Biochemist: The target is the SpoIIAA-like protein from Pontibacter: MILLQNSILRLEYNPATDILQVRYPDLQRYHLSEIRHSLQIMVETIRNYDVRKLMLDARTTSIEIEEEENRQLTLELAGMLSKTRLTKVARVQPSDPEKESRAQRNIEAARKAGILNYEVGTFTTPEEALIWLKA

The starting antibody Fv, with heavy (HC) and light (LC) chains each numbered sequentially, is: VH: EVQLLESGGGLVQPGGSLRLSCAASGISSSSPIPIYWVRQAPGKGLEWIGSILGNPQGTTYYADSAKGRFTISRDNSKNTLYLQMNSLRAEDTAVYYCARGRPRRGLFLALWGQGTLVTVSS VL: DIQMTQSPSSLSASVGDRVTITCQASESVSSYVLAWYQQKPGKAPKLLIYRASSLASGVPSRFSGSGSGTDFTLTISSLQPEDFATYYCQQFNFDESPSVTFGGGTKVEIK

In silico complex, binder last:
Amino acid sequence: MILLQNSILRLEYNPATDILQVRYPDLQRYHLSEIRHSLQIMVETIRNYDVRKLMLDARTTSIEIEEEENRQLTLELAGMLSKTRLTKVARVQPSDPEKESRAQRNIEAARKAGILNYEVGTFTTPEEALIWLKA
Amino acid sequence: EVQLLESGGGLVQPGGSLRLSCAASGISSSSPIPIYWVRQAPGKGLEWIGSILGNPQGTTYYADSAKGRFTISRDNSKNTLYLQMNSLRAEDTAVYYCARGRPRRGLFLALWGQGTLVTVSS
Amino acid sequence: DIQMTQSPSSLSASVGDRVTITCQASESVSSYVLAWYQQKPGKAPKLLIYRASSLASGVPSRFSGSGSGTDFTLTISSLQPEDFATYYCQQFNFDESPSVTFGGGTKVEIK
């Protein structure tokens, strides 16, 4: 069922599997405040439904902000998600060595900050991610 | 304190119409938690009538017994849900409840009103 | 639609008895969408168990839920005077054919 859909986010929840699928927003500098607000709404939705499993689908996400800005946003999101009861977060992104390397650096930064209290997986297809989230 | 209060029940003739209200108090309307109408005929079990999602579109779903006759709507400015019932029949005689979830139990009917009685009789 | 069949439809029991109520679905149902409710005469239902086995707030630990697939069970380990009520199971489906289905109820009466 679609819980929210606007120009920034789409939240699709399957209660039978307890998986929330989210199309990750495009990251544009002059829209960062709206993007942060929408991610807060996503986190509120996770709390209201006690969602345990999250898929962030970034396959079509464009990144038009600096790497440090993206790193800060990632840490902010990880901090908000750490205050939920999530157990697994799957990231779905195109096969791209540079994007994969950036993702690993951001995940490691969040781990070193001590704010990862859920498992994180990275995948190139939603189908692989769903198999892992259901395990 | 969070409460749901149904109103608008009463006696109506077959073929008539009636609008029920479900007023919420102490609840923020910003949460996308579904709200449900559930009825119970005298001496019978619970029957789901329909739901409205908390999404901006106000997506609704109906049981087969309600499709084409009943309409769920919401007025967020009044924090109130409505059930419009048309073409009423004797088998629609029941206590009508509104119900919704709470945080962490958003899908489940954790909060119920006291119900309002609808009697369809000539 | 998925049908939910409760057994028994009624039972008589004494304070202190262990009571078991079953709910059988016509096809497989995710435990994540399965709930149990208690209803006393003249009152609205009360959520007891959500996600098949999780206790709702304020529900005594003598209540427990279990099961998966087509078979689900509500157990009261030591029946108390306030537990004489009717119990309903319920499932959700909001996929292609949205539905919410209650079982027919199980009335627990004092012996």
């Amino acid at each position: 069922m679609i819980l929210l859909q606007n120009s920034i986010l789409r939240l699709e929840y399957n209660p039978a599997t307890d998986i929330l699928q989210v199309r990750y927003p495009d990251l544009q500098r002059y829209h960062l405040s709206e993007i942060r607000h929408s991610l807060q709404i996503m986190v509120e939705t996770i709390r209201n439904y006690d969602v345990r499993k999250l898929m962030l689908d970034a396959r079509t996400t464009s990144i038009e902000i600096e790497e440090e800005e993206n790193r800060q946003l990632t840490l902010e999101l990880a901090g908000m998600l750490s205050k939920t009861r999530l157990t697994k977060v799957a990231r779905v992104q195109p096969s791209d060595p540079e994007k994969e390397s950036r993702a690993q650096r951001n995940i490691e930064a969040a781990r070193k900050a001590g704010i990862l209290n859920y498992e994180v997986g990275t995948f190139t297809t939603p189908e692989e991610a769903l198999i892992w989230l259901k395990a | 304190e969070v409460q749901l209060l149904e109103s608008g029940g009463g006696l109506v003739q077959p073929g008539g119409s009636l609008r029920l209200s479900c007023a919420a108090s102490g609840i923020s309307s910003s949460s996308p938690i579904p709200i449900y109408w559930v009825r119970q005929a005298p001496g019978k079990g619970l029957e789901w009538i329909g739901s409205i999602l908390g999404n901006p579109q106000g997506t609704t779903y109906y049981a087969d017994s309600a499709k084409g006759r009943f309409t769920i709507s919401r007025d967020n400015s009044k924090n109130t849900l409505y059930l419009q019932m048309n073409s009423l029949r004797a088998e629609d005689t029941a206590v009508y409840y509104c119900a919704r979830g709470r945080p962490r139990r958003g899908l489940f009917l954790a909060l119920w009103g006291q119900g309002t009685l609808v009697t369809v009789s000539s | 639609d998925i049908q939910m069949t409760q057994s028994p439809s009624s039972l008589s029991a004494s304070v202190g008895d262990r009571v078991t109520i079953t709910c059988q679905a016509s096809e497989s149902v995710s435990s994540y969408v399965l709930a149990w409710y208690q209803q006393k005469p003249g009152k609205a239902p009360k959520l007891l168990i959500y996600r098949a086995s999780s206790l709702a707030s304020g529900v005594p630990s003598r209540f427990s839920g279990s099961g998966s697939g087509t078979d689900f069970t509500l157990t009261i380990s030591s029946l108390q005077p306030e537990d004489f009520a009717t119990y309903y199971c319920q499932q959700f489906n909001f996929d292609e054919s949205p539905s919410v289905t209650f079982g027919g109820g199980t009335k627990v009466e004092i012996k």

Structural biologist: Every structure here is a model, and every verdict on binding is a prediction drawn from it, not a measurement.

Biochemist: What happens with HC S30P/G106L/L107F?

Structural biologist: HC Ser30 grazes target Glu44, HC Gly106 makes a backbone hydrogen bond with target Asn48, and HC Leu107 rests against target Met1, Pro15 and Tyr49. The mutant ranks far lower, with no reliable docked model. Larger side chains may crowd the HC 106–107 stretch.

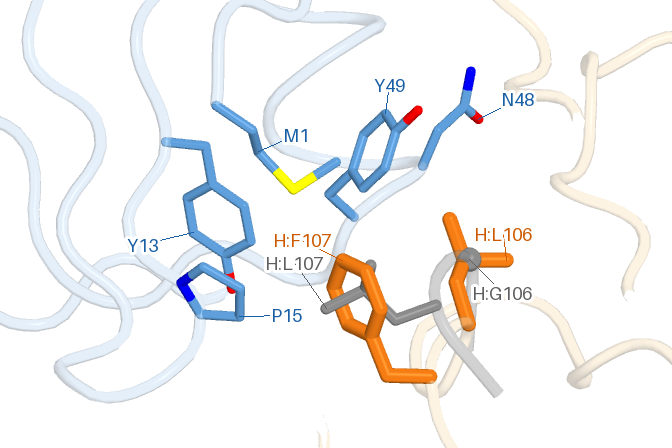
HC L107F/G106L near target Met1, Pro15, Asn48 and Tyr49, with old side chains gray, new ones orange and target residues blue. Here and below, any dashes link polar atoms that lie close in one sampled model; the discussion ignores those that don't recur across predictions.

Biochemist: And HC P56E with LC Y32N?

Structural biologist: HC Pro56 brushes target Leu4, while LC Tyr32 lies against target Thr17 and Asp18. Predicted binding is improved, making this the current lead. LC Asn32 hydrogen-bonds to the target's Ala16 backbone, and HC Glu56 only skims target Gln5 and Asn6. A small amide may suit that loop better than a ring, though either edit could contribute.

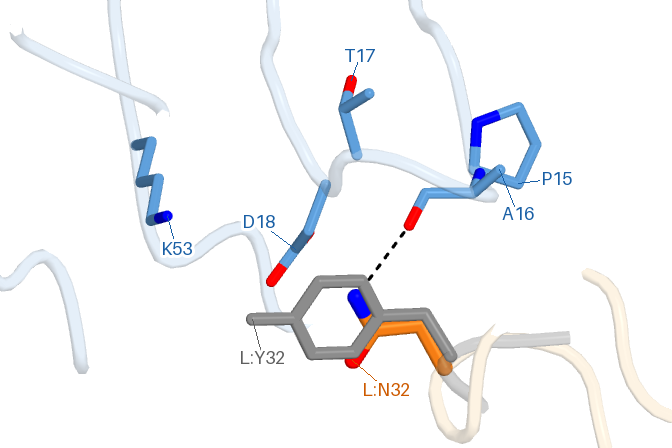
LC Y32N beside target Ala16, Thr17 and Asp18.

Biochemist: How does LC V33I/R51K compare?

Structural biologist: LC Val33 touches target Pro15 and Ala16. LC Arg51 forms a salt bridge with target Asp18 and bonds to the backbone of target Tyr49 and Asp50. This one ranks lower. LC Lys51 pairs with both aspartates but loses the Tyr49 bond, and LC Ile33 loses Ala16. Arginine's broad hydrogen-bonding group may matter beyond its charge.

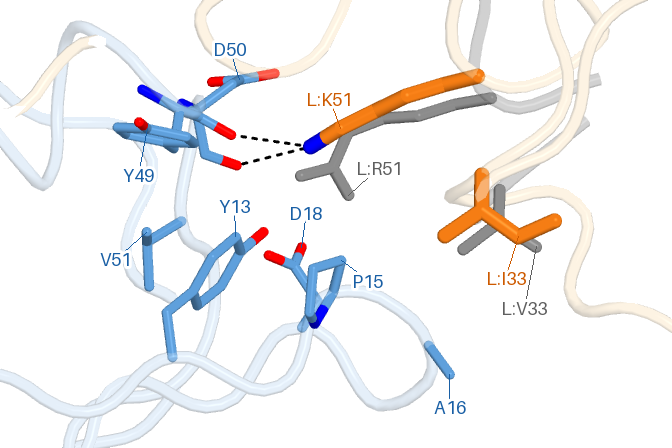
LC R51K/V33I with target Pro15, Asp18, Tyr49 and Asp50.

Biochemist: What about HC S31T/R104N/G106Y with LC V33F?

Structural biologist: HC Ser31 hydrogen-bonds to target Thr45 and Asn48. HC Arg104 pairs backbones with target Arg47 and Asn48, and HC Gly106 with Asn48, while LC Val33 covers target Pro15 and Ala16. Predicted binding is sharply reduced, and the placement is uncertain. The added rings may not fit.

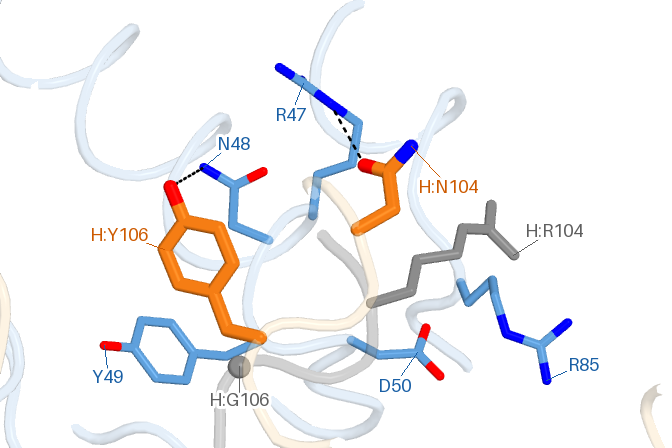
HC R104N/G106Y near target Arg47, Asn48 and Arg85.

Biochemist: Take HC S31I/G58S with LC S31T.

Structural biologist: Only HC Ser31 has steady contacts, its bonds to target Thr45 and Asn48. The mutant is expected to be a stronger binder and becomes the current lead, retaining the earlier edits. HC Ile31 lies along target Ile41, Glu44 and Thr45, while the other new residues stay clear. Nonpolar packing on this helix plausibly outweighs the lost bonds.

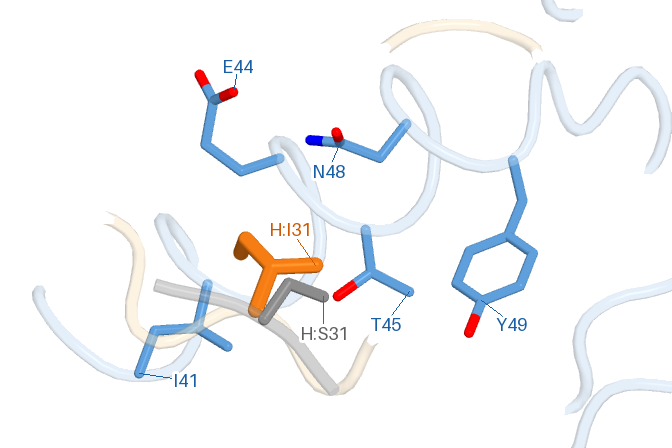
HC S31I beside target Ile41, Glu44 and Thr45.

Biochemist: How about HC P103S/R104G/L107T with LC N32Y?

Structural biologist: HC Pro103 grazes target Asn48, and HC Arg104 bonds to that residue's backbone while lying against target Asp50 and Arg85. HC Leu107 covers target Met1, Pro15 and Tyr49, and LC Asn32 bonds to target Ala16. The predicted effect is strongly negative. HC Gly104 bonds to target Arg47 instead, HC Thr107 misses Met1, and LC Tyr32 trades the hydrogen bond for packing. Those last losses may be responsible.

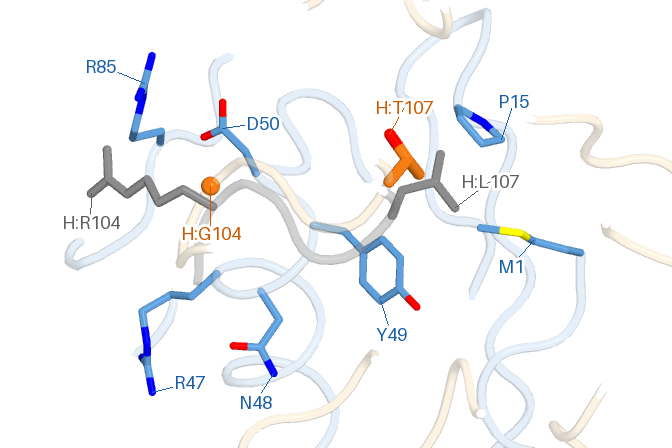
HC R104G/L107T with target Met1, Arg47, Asn48 and Tyr49.

Biochemist: What does HC P32L/G54N do?

Structural biologist: HC Pro32 touches target Leu3 and bonds through its backbone to target Tyr49, while HC Gly54 has no lasting contact. Predicted binding is essentially unchanged, so the current lead stays. HC Leu32 adds target Leu4, and HC Asn55 gains a bond to the Leu3 backbone. However, HC Pro34 leaves Tyr49 and HC Leu107 leaves target Met1, perhaps cancelling the gains.

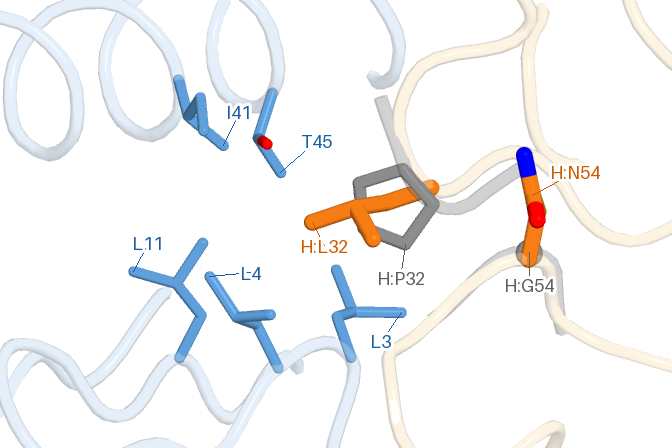
HC P32L/G54N near target Leu3 and Leu4.

Biochemist: And HC L107G with LC N32K?

Structural biologist: HC Leu107 sits on target Met1, Pro15 and Tyr49, and LC Asn32 bonds to the target's Ala16 backbone. This ranks much lower, without a trustworthy binding mode. Glycine offers no side chain to that hydrophobic patch, and lysine may be too long to preserve the bond.

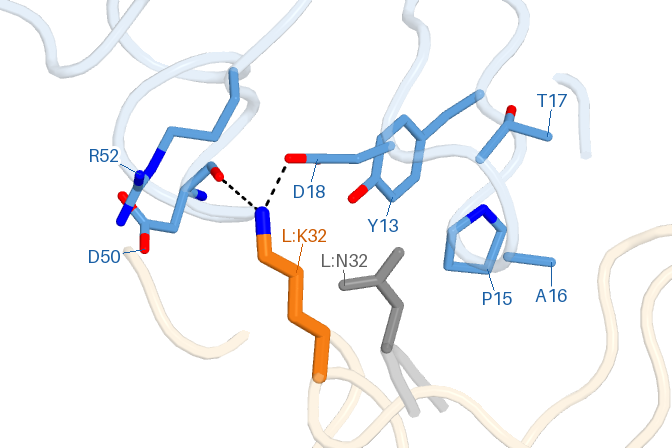
LC N32K beside target Ala16, Thr17 and Asp18.

Biochemist: Consider HC P32L/I33E/Q57N/L107V.

Structural biologist: On the target, HC Pro32 meets Leu3 and Tyr49, HC Ile33 meets Asn48 and Tyr49, HC Gln57 bonds to the Gln5 backbone, and HC Leu107 covers its usual patch. A weaker binder is expected. HC Asn57 keeps the bond, but HC Leu32 makes only glancing contacts, HC Glu33 loses Tyr49, HC Val107 loses Met1, and HC Ile31 slips off Ile41. Thinner hydrophobic packing is the likely cost.

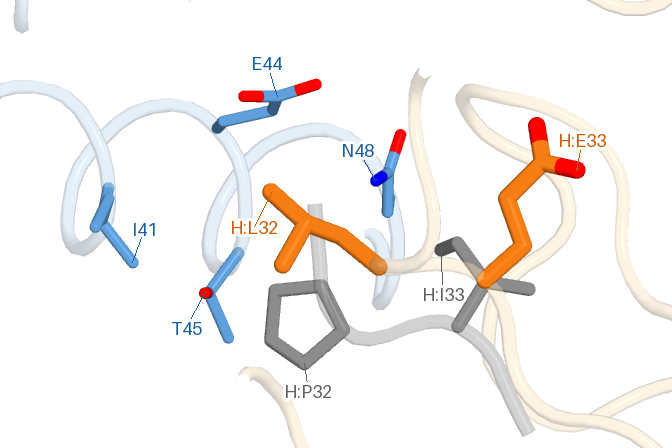
HC P32L/I33E near target Ile41, Thr45 and Asn48, with the old binder laid onto the new pose.

Biochemist: What of HC P32L/P34F with LC T31S?

Structural biologist: Both HC prolines engage target Tyr49, HC Pro32 also touches target Leu3, and LC Thr31 has no steady partner. Predicted binding is greatly reduced, and no dependable complex emerges. Since HC P32L is tolerated in another mutant, I suspect the bulky HC Phe34, or losing both loop-stiffening prolines together.

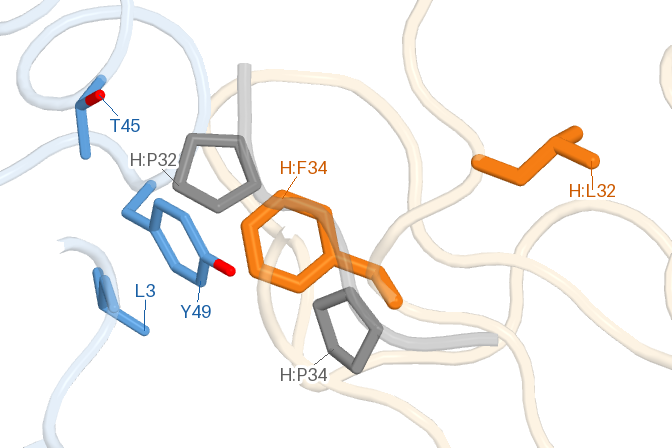
HC P32L/P34F near target Leu3, Thr45 and Tyr49, with the mutant laid onto the earlier design's pose.

Biochemist: How does HC I31V/R104H/L107S with LC S30N fare?

Structural biologist: HC Ile31 lies on the target's Ile41–Thr45 stretch, HC Arg104 meets target Asn48, Asp50 and Arg85, and HC Leu107 covers its hydrophobic patch. LC Ser30 touches and hydrogen-bonds to target Ala16. The mutant ranks far lower and cannot be placed with confidence. Small, polar HC Ser107 is a plausible cause among several.

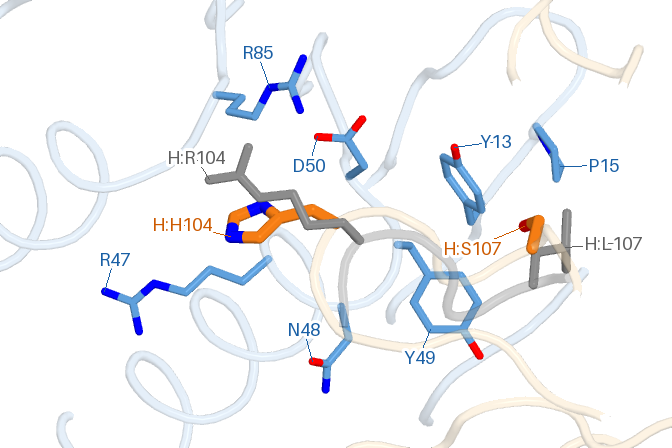
HC R104H/L107S near target Pro15, Asn48, Tyr49 and Arg85.

Biochemist: And HC G54I/P103R/R104G with LC A56E?

Structural biologist: HC Pro103 only brushes target Asn48. HC Arg104 bonds to that backbone but holds its positive charge near target Arg85. The other sites have no steady contact. The predicted effect is positive, and these edits join the current lead.

HC Arg103 forms a salt bridge with target Glu44 and lies against Arg47, despite their like charges. HC Gly104 pairs backbones with Arg47 and Asn48. Elsewhere, HC Asn55 bonds to target Leu3, HC Leu107 reaches target Tyr13, and LC Phe92 meets target Pro15. Moving the charge toward an acid probably helps, but R104G also appears in a losing mutant, so it cannot take the credit alone.

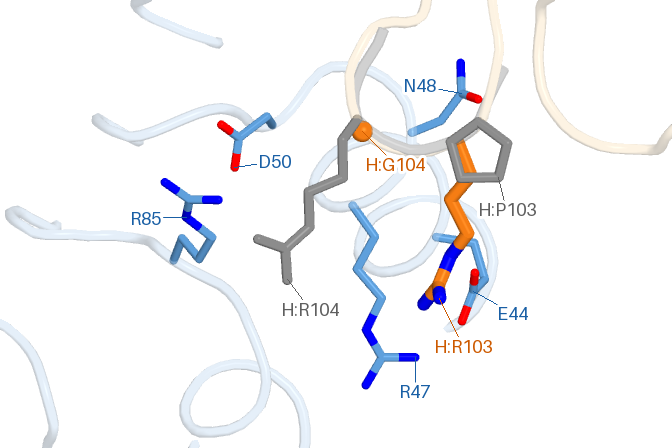
HC R104G/P103R with target Glu44, Arg47, Asn48 and Arg85.

Biochemist: What about HC R105G/L107W with LC V33A?

Structural biologist: HC Arg105 pairs backbones with target Asn48, HC Leu107 contacts target Met1, Tyr13, Pro15 and Tyr49, and LC Val33 touches target Pro15 and Ala16. A much weaker binder is expected. HC Gly105 loses the bond, HC Trp107 loses Met1, and LC Ala33 loses steady contact. At HC 107, shape seems to matter more than bulk.

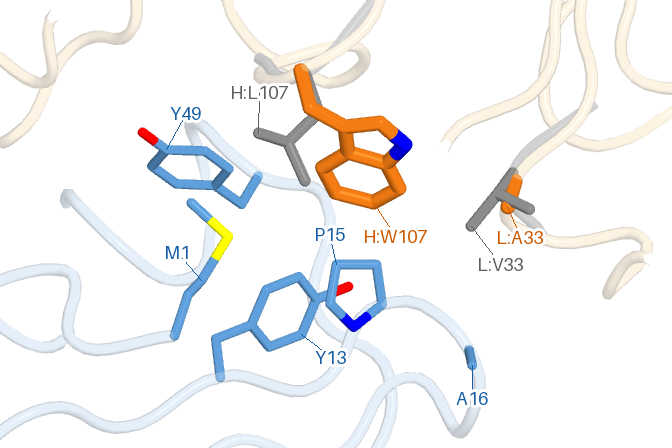
HC L107W and LC V33A with target Met1, Pro15, Ala16 and Tyr49.

Biochemist: Take HC N55S/E56H/G104N with LC V33W.

Structural biologist: On the target, HC Asn55 bonds to the Ile2 and Leu3 backbone, HC Glu56 skims Gln5 and Asn6, HC Gly104 bonds to Arg47 and Asn48, and LC Val33 touches Pro15 and Ala16. Predicted binding is heavily reduced. HC Ser55 loses its bonds, and HC Asn104 exchanges Asn48 for Arg85. LC Trp33 reaches Tyr13, but LC Ser30 leaves Ala16, perhaps displaced by the large ring.

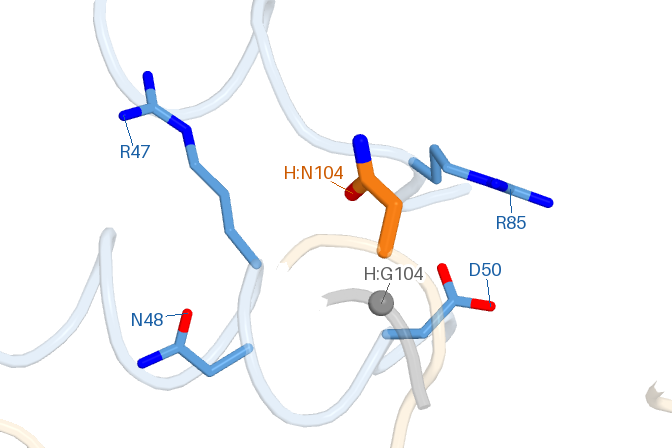
HC G104N near target Arg47, Asn48 and Arg85.

Biochemist: And HC P32L/R103V/G106P with LC V33L?

Structural biologist: HC Pro32 meets target Leu3, Thr45 and Tyr49, HC Arg103 pairs with target Glu44, HC Gly106 bonds to target Asn48, and LC Val33 covers target Pro15 and Ala16. This ranks lower. LC Leu33 keeps those contacts, but HC Leu32 loses Leu3, HC Val103 cannot form the salt bridge, and HC Pro106, which has no backbone NH, loses the Asn48 bond. The polar losses probably outweigh new packing.

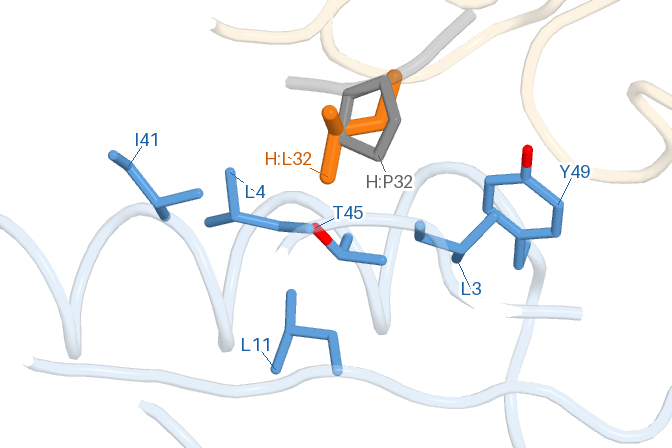
HC P32L near target Leu3, Thr45 and Tyr49.

Biochemist: Which design is best overall?

Structural biologist: The one carrying HC S31I/G54I/P56E/G58S/P103R/R104G and LC S31T/Y32N/A56E. It ranks far higher than the start, with a confidently predicted interface: VH: EVQLLESGGGLVQPGGSLRLSCAASGISSSIPIPIYWVRQAPGKGLEWIGSILINEQSTTYYADSAKGRFTISRDNSKNTLYLQMNSLRAEDTAVYYCARGRRGRGLFLALWGQGTLVTVSS VL: DIQMTQSPSSLSASVGDRVTITCQASESVSTNVLAWYQQKPGKAPKLLIYRASSLESGVPSRFSGSGSGTDFTLTISSLQPEDFATYYCQQFNFDESPSVTFGGGTKVEIK

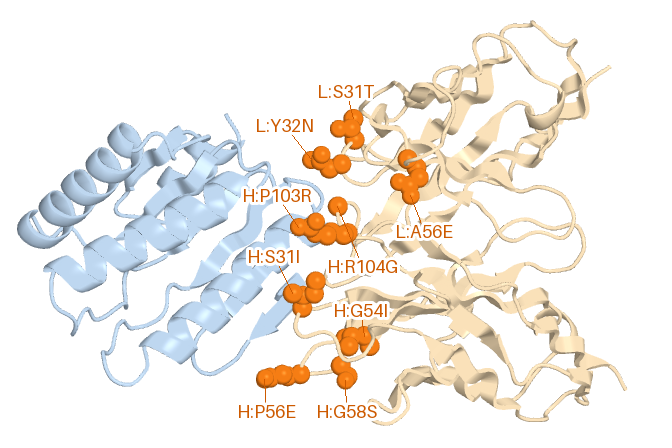
The final complex, with the target pale blue, the binder pale orange and side chains differing from the start as orange spheres.

Biochemist: So what does this target want?

Structural biologist: The predictions favor an HC 104–106 backbone that bonds with target Arg47 and Asn48, with glycine at 104 and 106, and HC Arg103 facing target Glu44. They favor leucine at HC 107 for the target's Met1, Tyr13, Pro15 and Tyr49 patch, isoleucine at HC 31 on the helix, and prolines at HC 32 and 34 beside Tyr49. HC Asn55 and LC Ser30 and Asn32 supply small polar side chains for exposed target backbone, LC Val33 fits target Pro15 and Ala16, and LC Arg51 pairs with target Asp18.

They disfavor bulk at HC 106 and resizing HC 107 or LC 33, since every mutant altering those sites ranks lower. Edits always come in groups here, so each single-position preference remains an inference.